# Side-chain replacements in a minibinder for an ASCH domain protein

An arginine on a strand stands out at this site, its long, positively charged side chain set among aromatic, aliphatic and polar neighbours. The target is an ASCH domain-containing protein from the TACK group, and its partner is a helical minibinder of 67 residues.

Target: MQKKLKFKGKYKEALISGRKKTTLRLSTELKPGDIVILEAGEEELGEAVIERVLDIRIEELTDKHAAEDGFSSKAELLRELKSIYGSSVLREGTRLKLIKFELRKGEVGEK

Starting binder: MSIYERFLRELLTDPDFRERALLDLAEAFQRFARARGEPVPPEWSREEREAFRKKTLIQLDDALGGV

Modelled complex:
């Protein structure tokens, strides 16, 4: 069964450009090697391979994590997490799934 | 619409409800259902509560798009 990994439409450009190559979720069944369809808004972007799925605590997030997630800073990433999940997500010890993926752009022009 | 689907809709549309519900999703669902006169088991096992949390978080993240 083909899984979808869904994103807000505002991440479309970052996903296509490769600037966003991770996503943070509270839970996932995805495993390294899984092939998923990336979807931003209601627009399918193509297939991606899941490269890594890591447990990470909120206090372990860095500016590098934020950049790979498509944000300009850790502060911006944390604001988005708070906006979605509320301020409790920012408590020390909160665990997240850091999912690294690679969009397979070789499907451009494929019919 | 099932009581669970109504619960998910509330999680998706009310950020304050979502924040409080995320503290304990199984308890939040049971309270949500009882407040609306819907039957739910009075007590779930630890395993049932964890399964409910995992299922609900995955659906929530799929709908919200994660970060």
């Amino acid at each position: 069964m083909q899984k979808k990994l869904k994103f807000k439409g505002k991440y479309k450009e970052a996903l296509i450009s490769g600037r966003k190559k991770t996503t943070l979720r509270l839970s996932t069944e995805l495993k390294p090697g899984d092939i998923v369809i990336l979807e931003a808004g209601e627009e399918e972007l193509g297939e991606a391979v899941i490269e890594r799925v890591l447990d990470i605590r909120i206090e372990e997030l860095t500016d590098k994590h934020a950049a790979e997630d498509g944000f300009s800073s850790k502060a911006e990433l944390l604001r988005e997490l708070k906006s979605i999940y509320g301020s409790s997500v920012l408590r020390e010890g909160t665990r997240l799934k850091l999912i690294k993926f690679e969009l397979r752009k070789g499907e451009v022009g494929e019919k | 619409m099932s009581i669970y689907e109504r619960f998910l809709r509330e999680l998706l549309t009310d950020p304050d409800f979502r924040e409080r519900a995320l503290l304990d999703l199984a308890e939040a669902f049971q309270r949500f259902a009882r407040a609306r006169g819907e039957p739910v088991p009075p007590e779930w096992s630890r395993e049932e509560r964890e399964a409910f949390r995992k299922k609900t978080l995955i659906q929530l993240d799929d709908a919200l798009g994660g970060v």

Nothing here is measured; every structure and outcome is a computed prediction. Each step alters the parent, the best design so far, and is compared with it. Replaced residues always belong to the binder, and the residues they contact belong to the target.

## Step 1: P41K

Problem: Pro41 lies in a binder loop with no lasting target contact. What does P41K do?

Solution: Predicted binding is essentially unchanged, and the parent stays. Lysine finds no steady partner either, which probably explains the indifference.

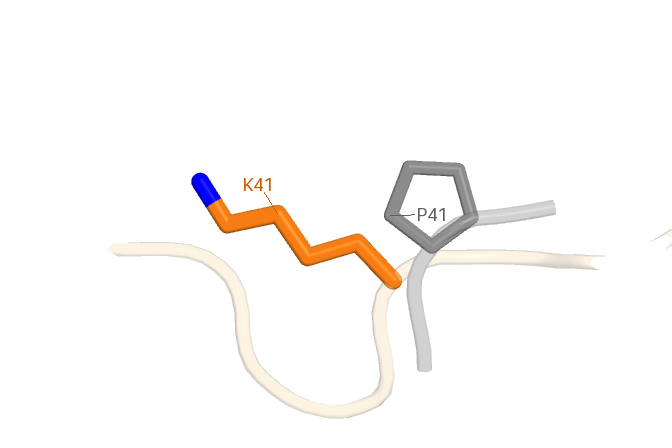
P41K, with the old side chain gray and the new one orange; target residues, blue in close-ups, are too distant to appear. In every panel, a dashed line is a polar contact in that particular model; the description keeps to bonds found in a majority of the models.

## Step 2: I58M and G66Q

Problem: Ile58 in helix 4 rests against target Ser27, Thr28 and Glu29, while Gly66 in the tail grazes Tyr11, Thr23 to Arg25, Ile84 and Tyr85. How do I58M and G66Q fare?

Solution: The design ranks far lower and cannot be placed reliably. Glutamine may crowd the closely surrounded tail, though methionine could also be responsible.

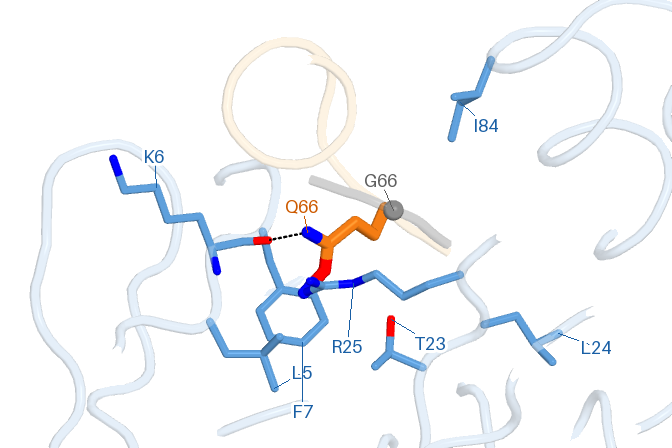
G66Q among target residues including Thr23, Leu24 and Arg25.

## Step 3: D61W and D62R

Problem: In helix 4, Asp61 lies against target Arg25 and Tyr85, hydrogen bonding to Tyr85 and the Leu26 backbone. Asp62 brushes Lys6 and Arg25. What follows from D61W and D62R?

Solution: The modelled interface deteriorates sharply, leaving no dependable arrangement. Tryptophan cannot accept aspartate's hydrogen bonds, and arginine may be repelled by the target's basic side chains.

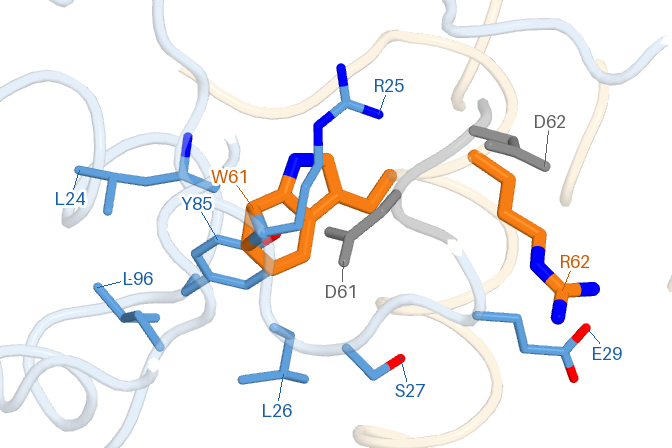
D61W and D62R beside target Arg25, Leu26 and Tyr85.

## Step 4: R18D and E19Q

Problem: In helix 2, Arg18 hydrogen bonds to the target's Ile84 backbone. Glu19 meets Gly86 and bonds to Ser87 and the Ser87 and Ser88 backbone. What do R18D and E19Q change?

Solution: The pair is predicted to diminish binding. Asp18 only skims Tyr85 and Ser88, and Gln19 leans on Ser88. The vanished hydrogen bonds are a plausible cause, though neither replacement is isolated.

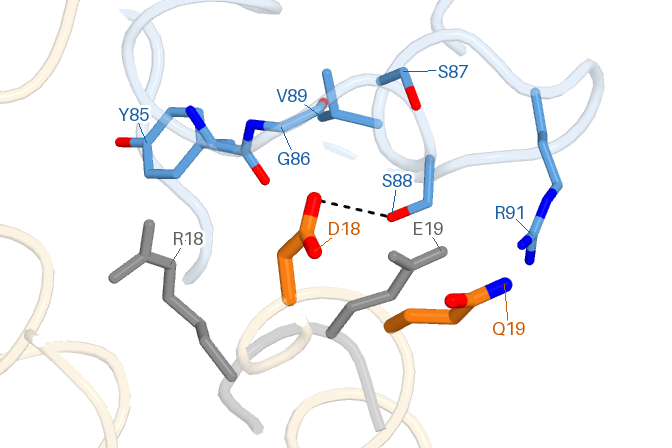
R18D and E19Q near target Tyr85 to Val89, with the old binder laid onto the new pose.

## Step 5: L23F and G65I

Problem: Leu23 in helix 2 just reaches target Ser88 and Arg91, and the backbone of Gly65 in the tail hydrogen bonds to Arg25. How do L23F and G65I compare?

Solution: Predicted binding is greatly reduced, and the binder's position becomes uncertain. Branching close to the backbone may strain the tail, or phenylalanine may fit poorly.

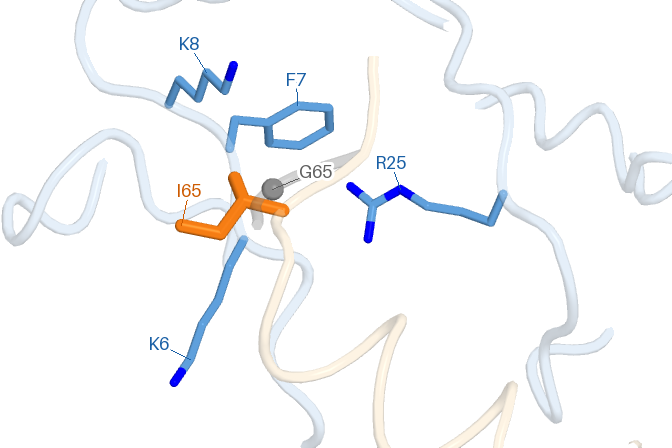
G65I with target Lys6, Phe7, Lys8 and Arg25.

## Step 6: E19Y and L22Q

Problem: Glu19 bonds to target Ser87 and Ser88, while Leu22, also in helix 2, nestles against Leu26 and Tyr85. What happens with E19Y and L22Q?

Solution: This variant ranks lower, without a trustworthy placement. Polar glutamine may suit that hydrophobic patch poorly, and tyrosine's bulk could contribute.

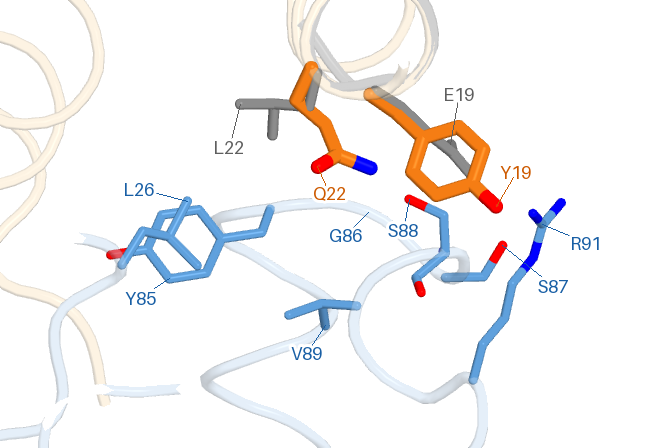
E19Y and L22Q, laid onto the parent's pose, near target Leu26, Tyr85 and Ser88.

## Step 7: R18E and I58Y

Problem: Arg18 bonds to the target's Ile84 backbone, and Ile58 covers the loop from Ser27 to Glu29. Where do R18E and I58Y rank?

Solution: Far lower, and no convincing complex emerges. Glutamate cannot donate a hydrogen bond to a backbone carbonyl, and tyrosine may be too large for the loop; either could matter.

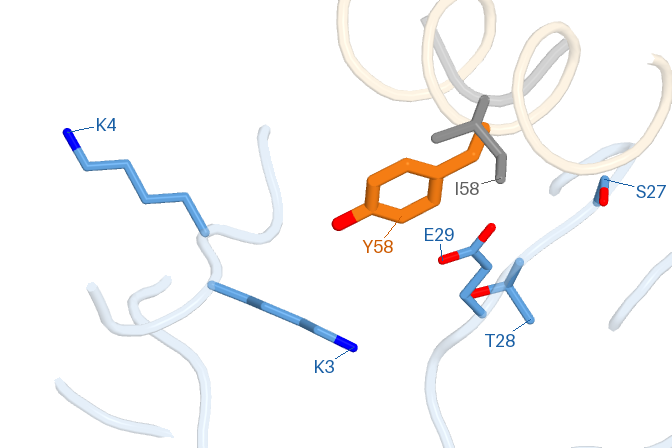
I58Y facing target Ser27, Thr28 and Glu29.

## Step 8: E19L and D62V

Problem: Glu19 engages target Gly86 to Ser88, and Asp62 lightly touches Lys6 and Arg25. What is the effect of E19L and D62V?

Solution: The design is predicted to bind much worse, with its docking unresolved. Removing two negative charges may weaken attraction to a site bearing several basic residues.

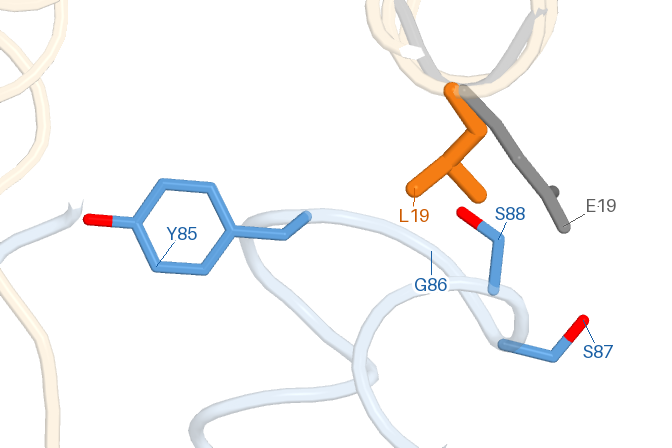
E19L, laid onto the parent's pose, beside target Tyr85 to Ser88.

## Step 9: L64V and G66K

Problem: Leu64 ends helix 4 against target Ile84, and Gly66 lies lightly along Thr23 to Arg25. What comes of L64V and G66K?

Solution: The modelled interface deteriorates severely, and no reliable pose remains. As in step 2, position 66 may lack room for a long side chain, although both steps include a second replacement.

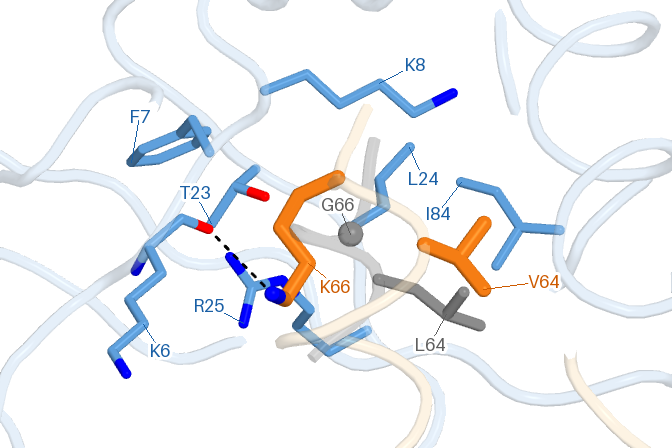
L64V and G66K with target Thr23, Leu24, Arg25 and Ile84.

## Step 10: L22F and G65R

Problem: Leu22 contacts target Leu26 and Tyr85, and Gly65 bonds to Arg25 through its backbone. How does the design respond to L22F and G65R?

Solution: It ranks about level, so the parent stays. Phe22 keeps both partners. Arg65 retains the Arg25 bond, lies along Lys6, Phe7 and Lys8, and bonds to the Phe7 and Gly41 backbones. Binder Val67 adds contacts with Leu24 and Leu77, while binder Asp61 trades its Leu26 and Tyr85 hydrogen bonds for a salt bridge to Arg25. Gains and losses may cancel.

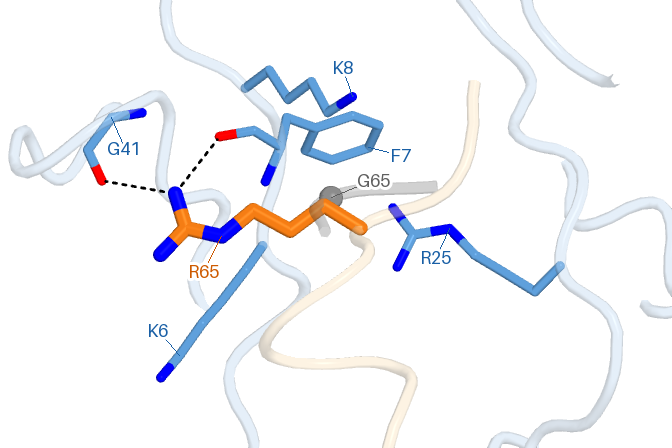
G65R with target Lys6, Phe7, Lys8, Arg25 and Gly41.

## Step 11: L8M and L57V

Problem: Leu8 in helix 1 has no steady target partner, while Leu57 in helix 4 sits on Leu26 and Ser27. What do L8M and L57V bring?

Solution: Predicted binding is improved, and both enter the parent. Val57 touches the same residues, and Met8 stays out of the interface, so the contacts do not explain the gain.

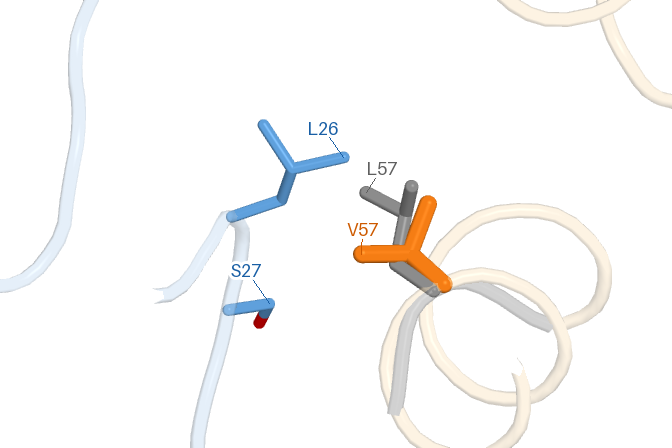
L57V against target Leu26 and Ser27.

## Step 12: K54R and D62E

Problem: In helix 4, Lys54 skims target Ser27 to Glu29, and Asp62 skims Lys6 and Arg25. How do the charge-preserving K54R and D62E fare?

Solution: Together they are predicted to diminish binding. Arg54 grazes only Ser27, and Glu62 only Lys6. Side-chain length may matter here, but such faint contacts explain little.

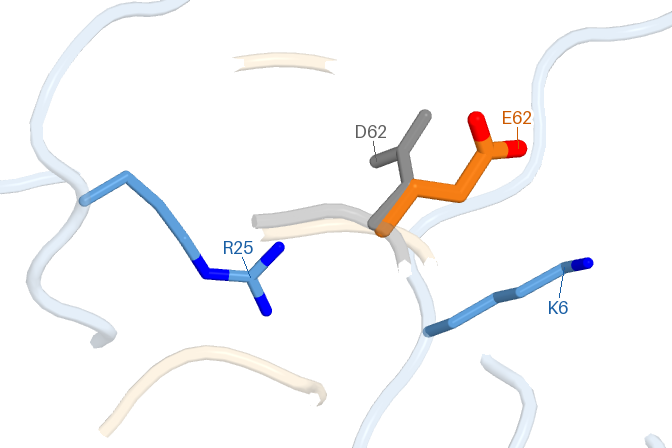
D62E near target Lys6 and Arg25.

## Step 13: L22A and D61Q

Problem: Leu22 covers target Leu26 and Tyr85, and Asp61 hydrogen bonds to that same pair while touching Arg25. What results from L22A and D61Q?

Solution: The variant ranks far lower and has no settled position. Alanine probably gives up hydrophobic packing, and glutamine removes the negative charge beside Arg25; their shares cannot be separated.

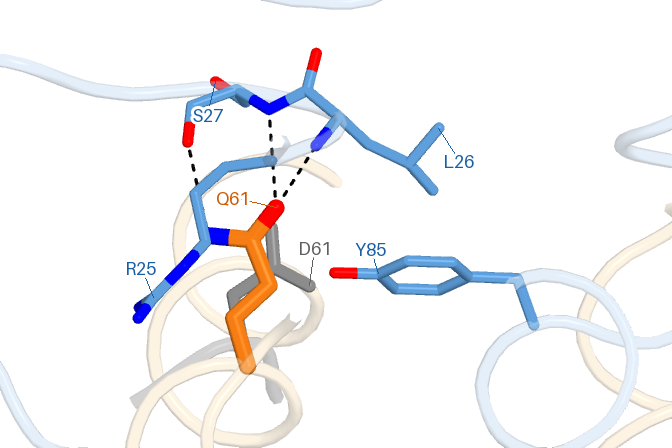
D61Q with target Arg25, Leu26, Ser27 and Tyr85.

## Step 14: L64H

Problem: Leu64 rests on target Ile84. What does L64H do on its own?

Solution: Predicted binding is reduced. His64 still meets Ile84, and binder Asp62 even gains a salt bridge with Arg25. The polar ring is probably a poorer match than leucine for isoleucine's hydrocarbon surface.

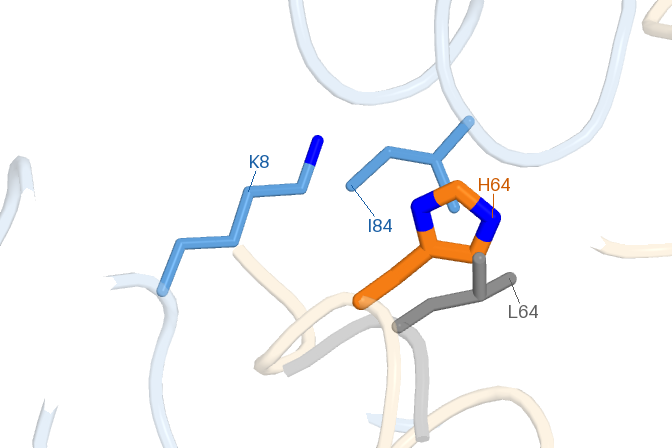
L64H near target Lys8 and Ile84.

## Step 15: Q59E

Problem: Gln59 in helix 4 makes no persistent target contact. Does Q59E matter?

Solution: The ranking hardly moves, and the parent is retained. Glu59 also lacks a partner, so its charge presumably has little to act on.

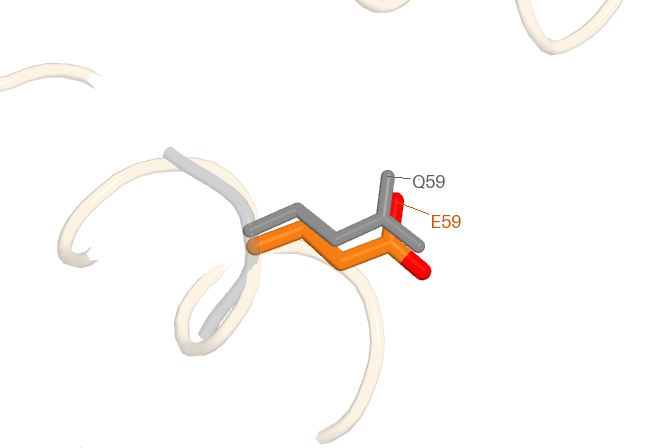
Q59E, with no target residue near enough to draw.

## Step 16: L12I

Problem: Leu12 in helix 1 has no regular contact with the target. How does L12I compare?

Solution: It is predicted to boost binding and is carried forward. Ile12 remains outside the interface, so contacts offer no explanation; altered packing within the binder is one possibility.

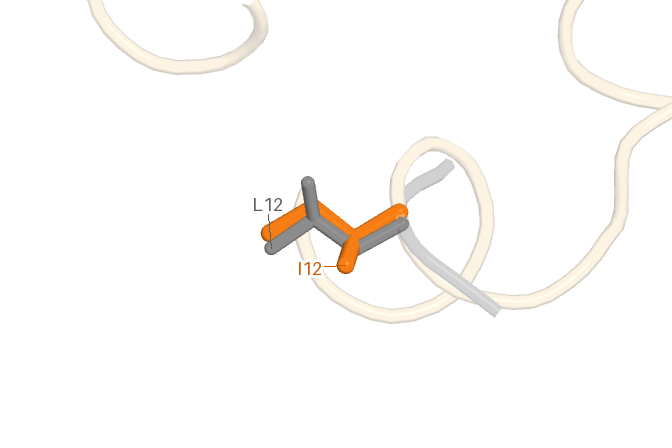
L12I, with no target residue within drawing range.

## Step 17: D62G and G65L

Problem: In this parent, Asp62 lies against target Lys6, and Gly65 keeps its backbone bond to Arg25. What follows from D62G and G65L?

Solution: The design is predicted to bind far worse. Leu65 preserves that bond and covers Lys6 to Lys8, but Gly62 loses contact. Binder Leu22 leaves Leu26 and binder Glu19 loses its Ser88 bond, although new contacts form with target Ser27, Tyr85 and Ser87. Glycine may loosen helix 4 while removing a useful charge.

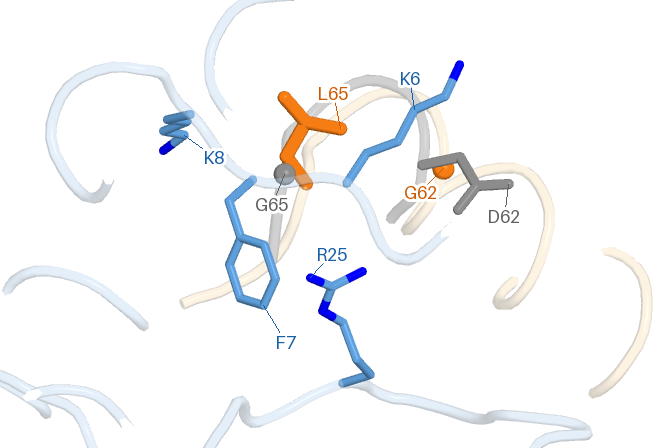
D62G and G65L with target Lys6, Phe7, Lys8 and Arg25.

## Step 18: E19A and Q30V

Problem: Glu19 touches target Gly86 and hydrogen bonds to Ser87 and Ser88, whereas Gln30 in helix 3 has no steady partner. What do E19A and Q30V do?

Solution: The design ranks higher and becomes the parent. Ala19 merely brushes Tyr85, Gly86 and Ser88, Val30 makes no lasting contact, and binder Leu64 loses its packing on Ile84. The contacts do not explain this gain. Glutamate's bonds may barely repay the cost of shedding water, or valine may help the fold.

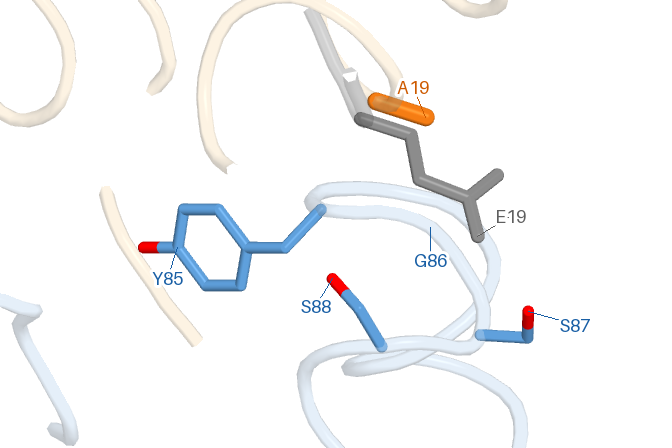
E19A beside target Tyr85, Gly86, Ser87 and Ser88.

## Step 19: K54Y and G65D

Problem: Lys54 faintly contacts target Ser27 to Glu29, and the Gly65 backbone bonds to Arg25. How do K54Y and G65D fare?

Solution: The modelled interface deteriorates markedly. Tyr54 meets Ser27 and Glu29 and bonds to the Thr28 backbone, and binder Leu64 and Val67 gain packing. Asp65 lies along Lys6 to Lys8 but lacks the Arg25 bond, a loss that may outweigh the additions.

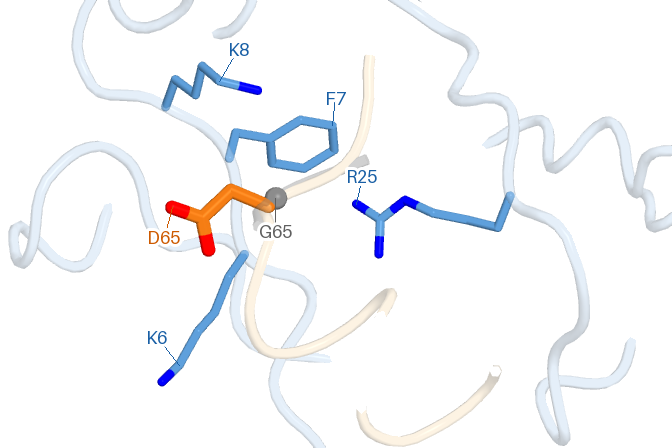
G65D with target Lys6, Phe7, Lys8 and Arg25.

## The resulting design

The best design carries L8M, L12I, E19A, Q30V and L57V. It ranks far higher than the start, and its interface is predicted with confidence.

Final binder: MSIYERFMRELITDPDFRARALLDLAEAFVRFARARGEPVPPEWSREEREAFRKKTVIQLDDALGGV

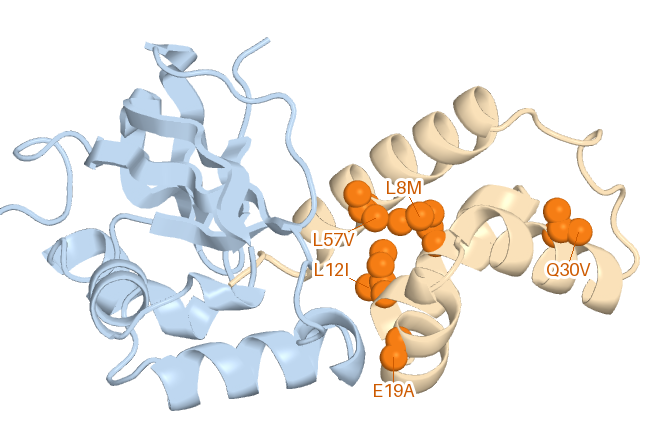
The final complex, with the target pale blue, the binder pale orange and side chains that differ from the start as orange spheres.

## What this target wants from a binder

The predictions favor a short acidic side chain at binder position 61, where aspartate lies against target Arg25 and hydrogen bonds to Tyr85 and the Leu26 backbone. Hydrophobic binder residues surround it: Leu22 on Leu26 and Tyr85, where phenylalanine also appears tolerable, and Val57 and Ile58 along the target loop from Leu26 to Glu29. Binder Arg18 supplies a hydrogen bond donor for the Ile84 backbone.

The favored tail keeps Gly65, Gly66 and Val67. Its backbone bonds to target Lys20, Thr23, Leu24 and Arg25, while the valine sits against Phe71, Glu80 and Leu81. Arginine at binder position 65 is tolerated alongside L22F, and alanine suffices at 19.

The predictions disfavor histidine at binder position 64. With less certainty, because the replacements come in pairs, they also argue against changing Asp61 or Asp62, or placing acids at 18, small or polar residues at 22, longer or bulkier ones at 58, and long side chains at 66. Extra contacts alone do not ensure a higher rank, and the gains here come from modest replacements, several of them outside the interface.